# Nanobody substitutions against a bacterial 2Fe-2S domain protein

The target is a bacterial protein containing a 2Fe-2S iron-sulfur cluster binding domain, and the binder is a 120-residue nanobody. All structures and binding outcomes here are computer predictions, not measurements.

Target sequence: MAEDPGPPDSFVVELARSGRQVRVAADTTILQALLAVEPVDFQCLRGECGTCVQRVVAGTPAHRDTVLSPRAKAANKRIAICVSRSRTPVLVLDL

Starting nanobody: QVQLQESGGGLVQPGGSLRLSCAASGSTFSPFLMGWYRQTPGNQRELVATIHSNGITNYADSLKGRFTISRENAENTVYLQMNSLKPEDTAIYYCKYLEIISLYESSQYWGQGTQVTVSS

Predicted structure:
Amino acid sequence: MAEDPGPPDSFVVELARSGRQVRVAADTTILQALLAVEPVDFQCLRGECGTCVQRVVAGTPAHRDTVLSPRAKAANKRIAICVSRSRTPVLVLDL
Amino acid sequence: QVQLQESGGGLVQPGGSLRLSCAASGSTFSPFLMGWYRQTPGNQRELVATIHSNGITNYADSLKGRFTISRENAENTVYLQMNSLKPEDTAIYYCKYLEIISLYESSQYWGQGTQVTVSS
């Protein structure tokens, strides 16, 4: 059982390449929210294969995937958008 | 309420240089991220460069090496040094300001834009 010190129920993802912001609702994954506004390359929706891994420009992920190494998770430079969320109210991705 | 003032745009010949500045006023919080985006008619706004509060920078891949973003921490001012300018760099350049207000809340602000025209 993992206890999170209180990440927001919803948060904003900013697409770094356009500056566009998308709200990610508590019951919605980052991937689902982004598909409405941006093509995103993925083959796996369970956070197991790495195709939904995106580069983090700013902010702190709340990692829930099983593909990133512990070192990669600690560095907070990558996020698996199909399962992971954000510990900060805004997460800026290189998309 | 944050207000952004861009300056430094204008007309320049190919191969020339410009330095854009953006000063933020009216903020009660330090910027989380500041930067520059640009837009041409009929196209989406695109990244030029951003700088994080911890100093980490992010550039559009095609512009790295020609453009340099920097910031003056004490004055909430960000600068964009643009070298080796090309006609393709012609655009309206917008300052972007992003702040985190609380653990759960953030705000974004955009400047009104400054025109950069690269033409012989």

Numbering is sequential along each chain. The target site combines a nonpolar patch (Val57, Ala58, Pro89, Val90, Val92) with a more polar stretch running from Glu14 to Gln21. The starting nanobody meets it with all three CDR loops and its framework: Tyr37 and Leu47 hydrogen-bond to the backbone of target Ala16 and Arg17, respectively, and Trp110 rests on target Gly19.

Each round makes substitutions in the parent sequence, the best nanobody so far, and is judged against it.

## Round 1

With aspartate in place of both Phe32 and Asn54, and serine in place of Gln108, the nanobody is predicted to bind far more weakly. Phe32 in CDR1 rests on target Ala58 and Val90, Gln108 in CDR3 hydrogen-bonds to target Gln21, and Asn54 has no stable partner. The variant has no reliable pose. A charge on the nonpolar patch and a shortened hydrogen-bonding side chain are both plausible costs.

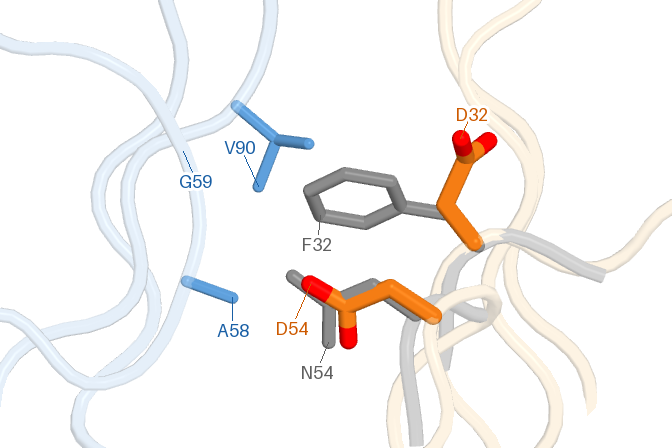
Aspartates at 32 and 54 with target Ala58, Gly59 and Val90, showing old side chains in gray, new in orange and target residues in blue. Here and below, any dashes link polar atoms that lie close in one sampled model; the text follows the consensus of the predictions, so the two can differ.

## Round 2

Arginine in place of both Ile56 and Leu103 moves modelled binding downward. Ile56 in CDR2 has no lasting contact, while Leu103 in CDR3 only grazes target Gly6, Pro8, Arg87 and Pro89. The variant's placement is uncertain, and these faint contacts do not explain the decline.

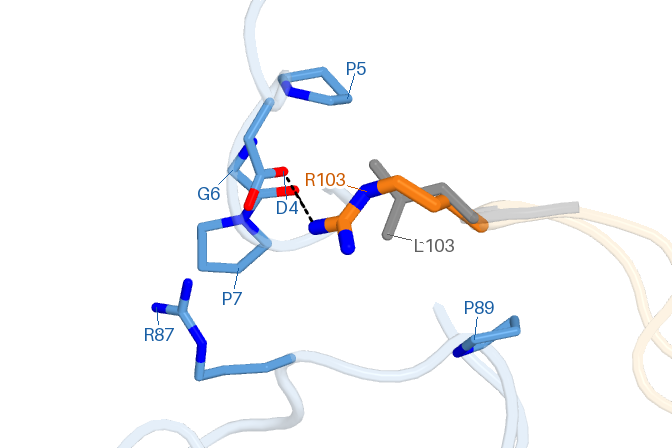
Arginine in place of Leu103, with target Pro5, Gly6, Arg87 and Pro89.

## Round 3

The variant with arginine in place of both Ile56 and Gln108 is predicted to perform on par with the parent sequence, which is retained. Arg56 gains a hydrogen bond to the backbone of target Val56 but sits near the like charge of target Arg55. Arg108 still lies against target Gln21, with its hydrogen bond now going to the Gly19 backbone. Binder Phe32, Leu33 and Leu47 add packing, so gains and costs may cancel.

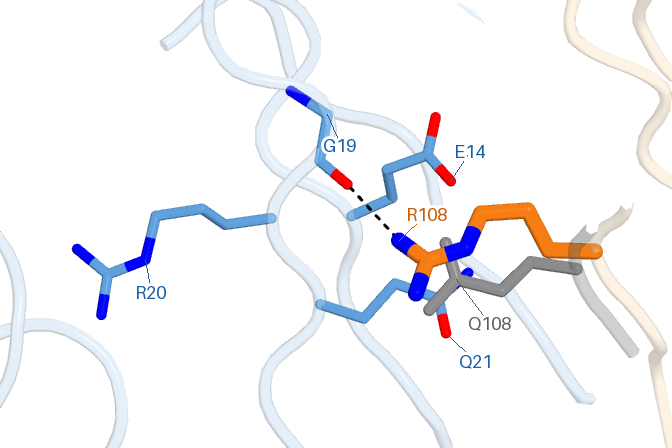
Arginine in place of Gln108, with target Glu14, Gly19 and Gln21.

## Round 4

With only arginine in place of Gln108, the nanobody is expected to bind more weakly. The glutamine's hydrogen bond to target Gln21 is given up, and no dependable pose emerges. Comparison with round 3 suggests that this arginine's effect depends on the surrounding sequence.

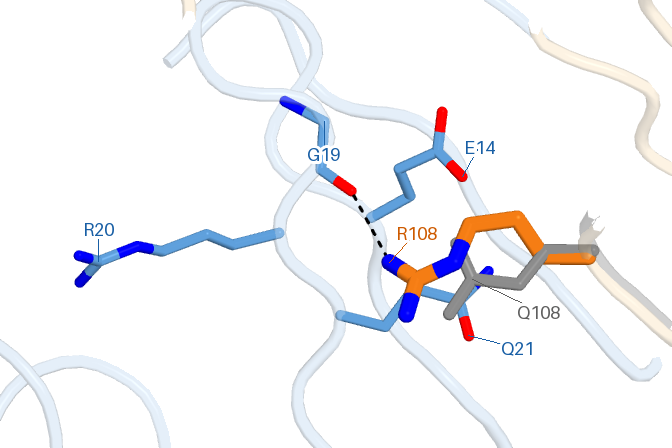
Arginine in place of Gln108, with target Glu14, Gly19, Arg20 and Gln21.

## Round 5

Glycine in place of Asn58, isoleucine in place of Leu103 and phenylalanine in place of Tyr104 move computed binding sharply downward. Asn58 in CDR2 hydrogen-bonds to target Arg55 and touches Val57, and Tyr104 leans on target Pro8. Glycine offers neither of the asparagine's side-chain contacts, a possible cause, although the variant cannot be placed reliably and three residues change together.

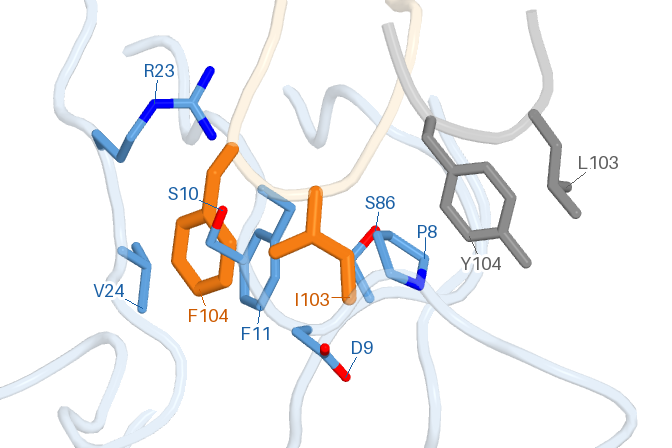
Isoleucine at 103 and phenylalanine at 104, with target Pro8, Asp9 and Phe11.

## Round 6

The variant with isoleucine in place of Ser102 is predicted to perform far worse than the parent sequence and has no settled pose. This CDR3 serine merely brushes target Pro89, so contacts do not account for the loss. A β-branched side chain may disturb the loop's shape.

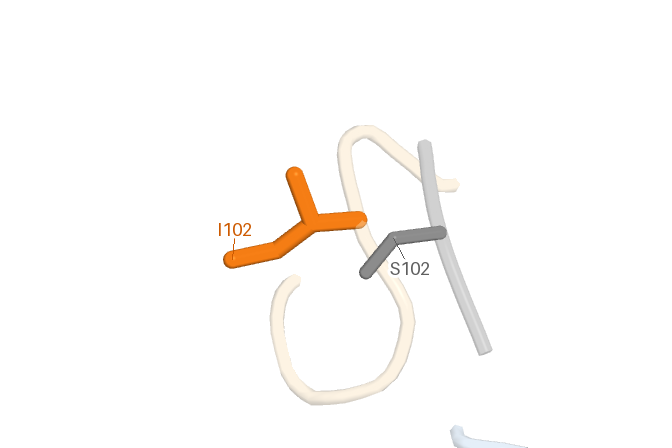
Isoleucine in place of Ser102, with no target residue near enough to draw.

## Round 7

With isoleucine in place of Leu33, predicted binding is much weaker. The CDR1 leucine lightly touches target Ala58 and Val92, whereas the variant's position is unresolved. The two residues are equally large and similarly nonpolar, which suggests that branching next to the backbone fits poorly here.

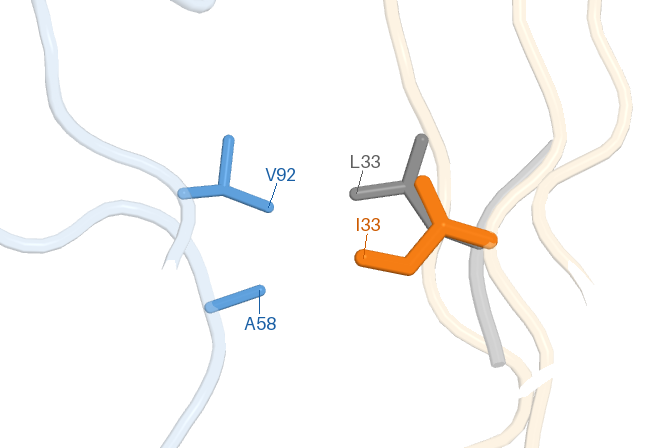
Isoleucine in place of Leu33, with target Ala58 and Val92.

## Round 8

Serine in place of Thr50, aspartate in place of Glu105 and isoleucine in place of Ser106 lower modelled binding steeply. Thr50 has no consistent contact, Glu105 skims target Pro89, and Ser106 fits against target Val90. Isoleucine could crowd that valine, but no trustworthy pose or single substitution confirms it.

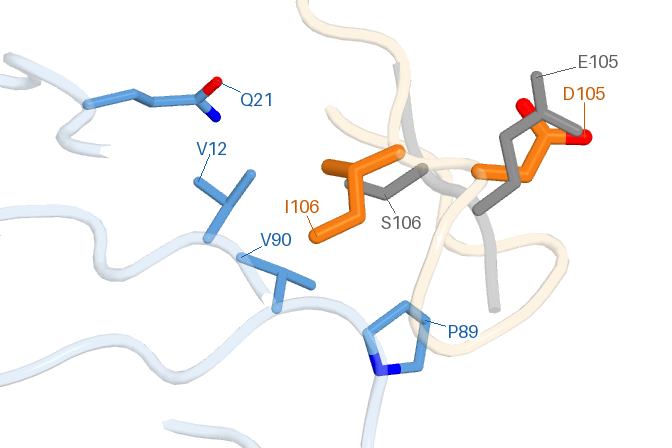
Aspartate at 105 and isoleucine at 106, with target Pro89 and Val90.

## Round 9

The variant with arginine in place of His52, valine in place of Ile100 and isoleucine in place of Leu103 is expected to fare far worse than the parent sequence. His52 in CDR2 rests on target Ala58, and Ile100 in CDR3 covers target Pro89 and Val90. With the new pose uncertain, a long cation beside the patch and reduced nonpolar cover both remain possible causes.

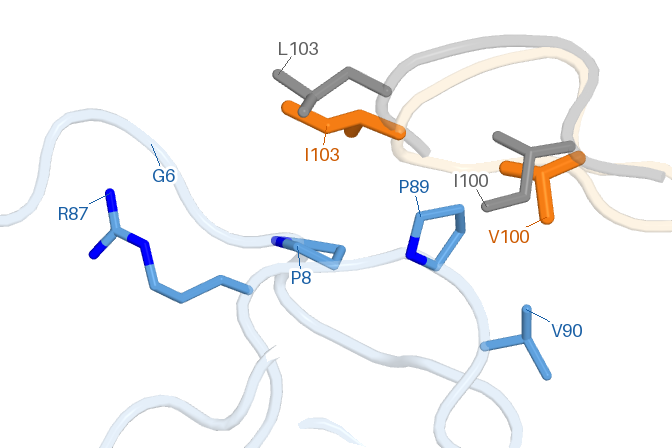
Valine at 100 and isoleucine at 103, with target Pro8, Pro89 and Val90.

## Round 10

With proline in place of Leu98, the nanobody is predicted to bind far more weakly and lacks a clear pose. The leucine sits against target Val90. Proline has less reach and no backbone NH, so it probably compromises both this packing and the shape of CDR3.

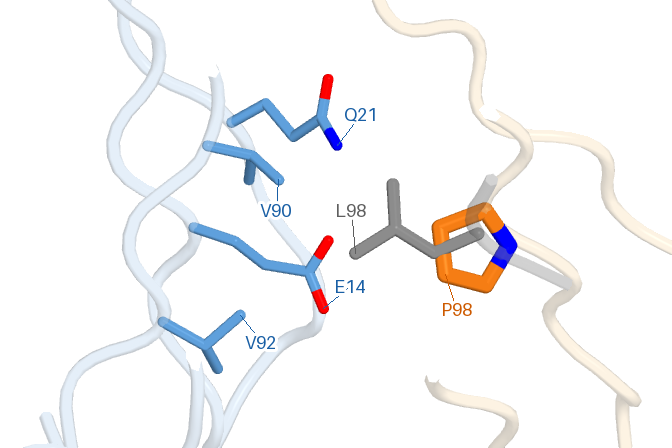
Proline in place of Leu98, with target Val90 and Val92.

## Round 11

Valine in place of Tyr104 leaves computed binding about level, and the parent sequence stays. Valine touches target Pro8 as tyrosine does, suggesting that this contact needs neither the ring nor its hydroxyl.

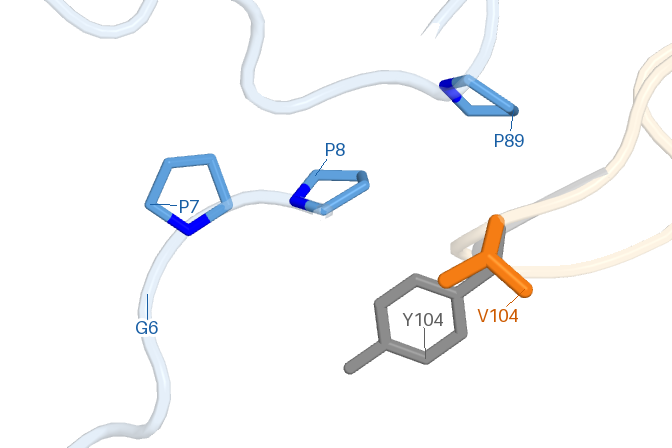
Valine in place of Tyr104, with target Pro7, Pro8 and Pro89.

## Round 12

The variant with tryptophan in place of both Leu98 and Tyr104, and leucine in place of Gln108, is predicted to perform much worse than the parent sequence. No reliable pose is found. The bulky rings may overfill the spaces at target Val90 and Pro8, and leucine cannot supply the hydrogen bond to target Gln21.

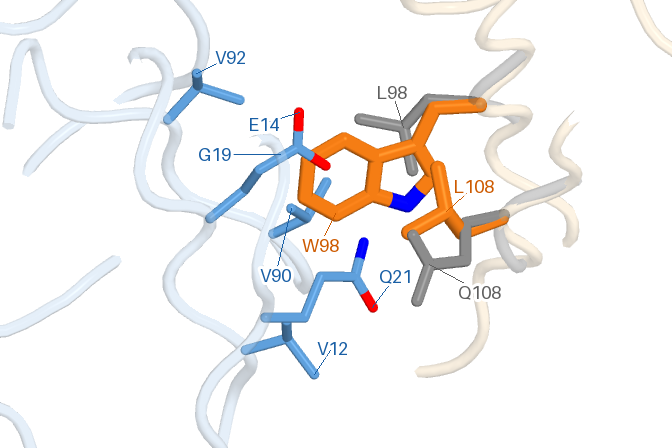
Tryptophan at 98 and leucine at 108, with target Gln21, Val90 and Val92.

## Round 13

With aspartate in place of His52, the nanobody is predicted to bind more strongly, and this variant becomes the parent sequence. Histidine rests on target Ala58, but aspartate has no persistent partner, so its contacts do not explain the gain. A smaller side chain may let neighbouring residues settle closer: binder Leu33 now lies firmly against target Val92.

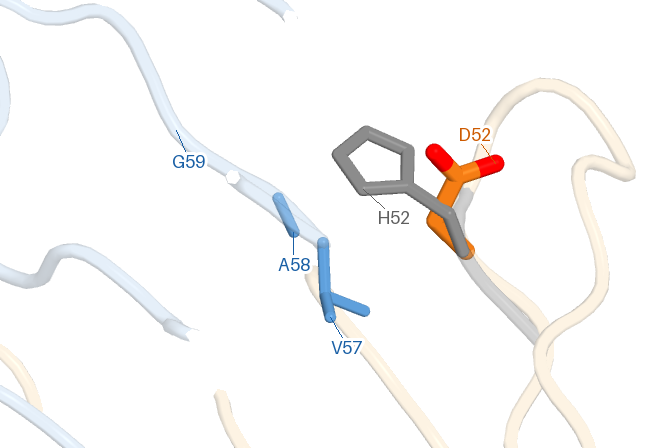
Aspartate in place of His52, with target Val57, Ala58 and Gly59.

## Round 14

Leucine in place of Phe32, aspartate in place of Asn58 and isoleucine in place of Ser106 send modelled binding far downward. In the parent sequence, Phe32 covers target Ala58, Gly59 and Val90, Asn58 bonds to target Arg55, and Ser106 adjoins Val90. The variant has no dependable pose. It shares Ile106 with round 8, which is consistent with crowding but does not isolate it.

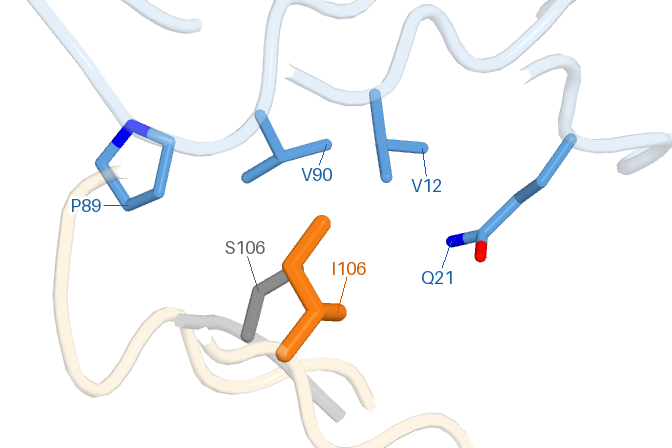
Isoleucine in place of Ser106, with target Gln21, Pro89 and Val90.

## Round 15

The variant with histidine in place of Leu33 and tyrosine in place of both Asn58 and Gln108 is expected to perform far worse than the parent sequence. Histidine brings polarity to the contact with target Val92, while the tyrosines replace compact amides bonded to target Arg55 and Gln21. Any of these could contribute, and the pose is undetermined.

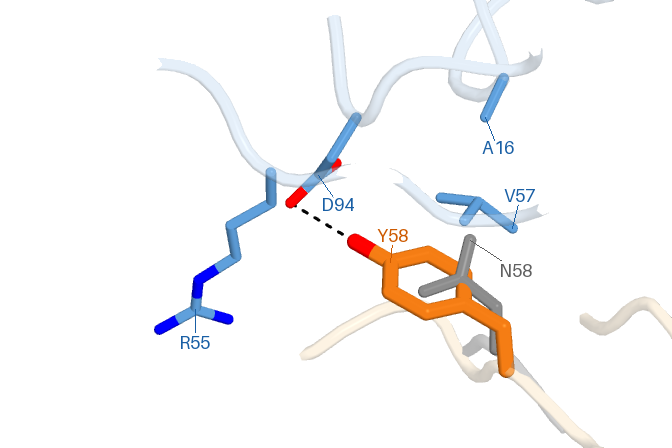
Tyrosine in place of Asn58, with target Arg55, Val57 and Asp94.

## Round 16

With aspartate in place of Ile100, predicted binding is far weaker and the pose uncertain. Isoleucine covers target Pro89 and Val90. A carboxylate there would probably shed water without gaining a polar partner.

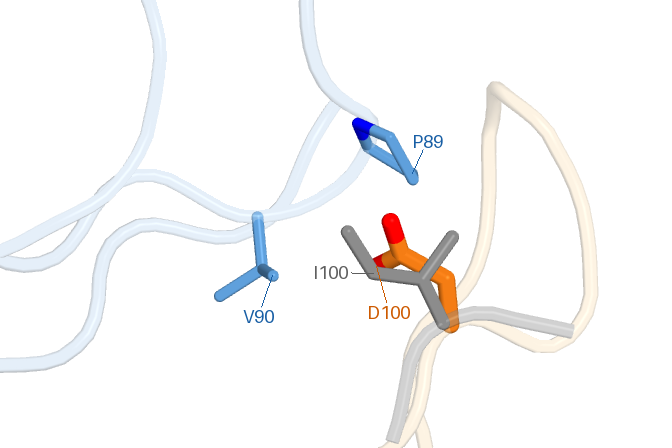
Aspartate in place of Ile100, with target Pro89 and Val90.

## Round 17

Tryptophan in place of Ile100 moves computed binding steeply downward, with no convincing pose. Tryptophan is largely nonpolar, but its broad ring may not fit where isoleucine meets target Pro89 and Val90. Together with round 16, this suggests that both size and polarity matter.

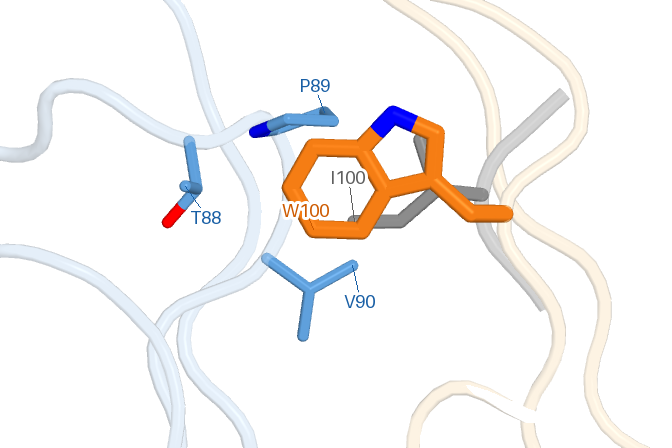
Tryptophan in place of Ile100, with target Thr88, Pro89 and Val90.

## Round 18

The variant with isoleucine in place of Phe32 and arginine in place of Gln108 is predicted to outperform the parent sequence and replaces it. Ile32 only grazes target Ala58 and Val90, but neighbouring Leu33 gains packing on target Val57 and Ala58. Arg108 trades the hydrogen bond to target Gln21 for one to the Gly19 backbone, and binder Lys96 now also packs against its salt-bridge partner, target Glu14. Since Arg108 alone fares worse in round 4, the gain probably depends on the combination or on Asp52.

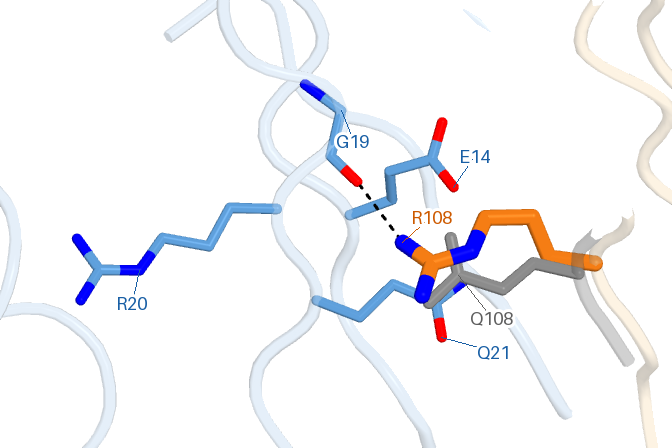
Arginine in place of Gln108, with target Glu14, Gly19 and Gln21.

## Round 19

With arginine in place of both Ile56 and Leu103, and histidine in place of Lys96, the nanobody is predicted to bind more strongly, and all three substitutions are kept. Arg56 still skims target Lys77, and Arg103 keeps the leucine's contact with target Pro5. His96 in CDR3 hydrogen-bonds to target Glu14, while Arg108 takes over the lysine's salt bridge to it. This exchange may underlie the gain, since the same two arginines lower predicted binding in round 2, but His96 is never tested alone.

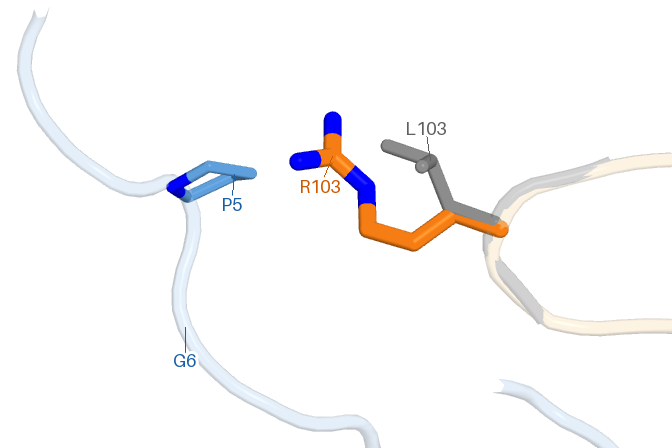
Arginine in place of Leu103, with target Pro5 and Gly6.

## What the predictions favor

The best design is that of round 19, carrying Ile32, Asp52, Arg56, His96, Arg103 and Arg108. Its interface is modelled with confidence, and its predicted binding is far stronger than the starting nanobody's.

Final nanobody: QVQLQESGGGLVQPGGSLRLSCAASGSTFSPILMGWYRQTPGNQRELVATIDSNGRTNYADSLKGRFTISRENAENTVYLQMNSLKPEDTAIYYCHYLEIISRYESSRYWGQGTQVTVSS

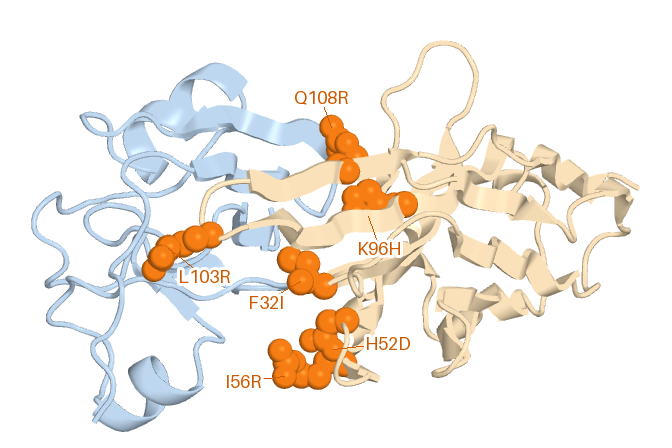
The final complex, with the target pale blue, the binder pale orange and side chains that differ from the start as orange spheres.

The predictions favor medium-sized aliphatic side chains on the target's nonpolar patch: binder Leu33 on Val57, Ala58 and Val92, Leu98 on Val90, and Ile100 on Thr88, Pro89 and Val90. Small Ser106 and Asn58 flank them, and every variant changing either fares worse, though always with other substitutions. Aspartate is preferred to histidine at binder position 52, while 104 accepts tyrosine or valine.

On the polar stretch, they favor hydrogen-bond donors and a positive charge for target Glu14, supplied by His96 and Arg108, although Arg108 does not help alone. Framework Tyr37, Leu47 and Trp110 hold target Ala16 to Gly19 in both the starting and final models, but are never varied.

The substitutions to avoid, by these predictions, are aspartate or tryptophan at binder position 100, proline at 98, and isoleucine at 33 or 102.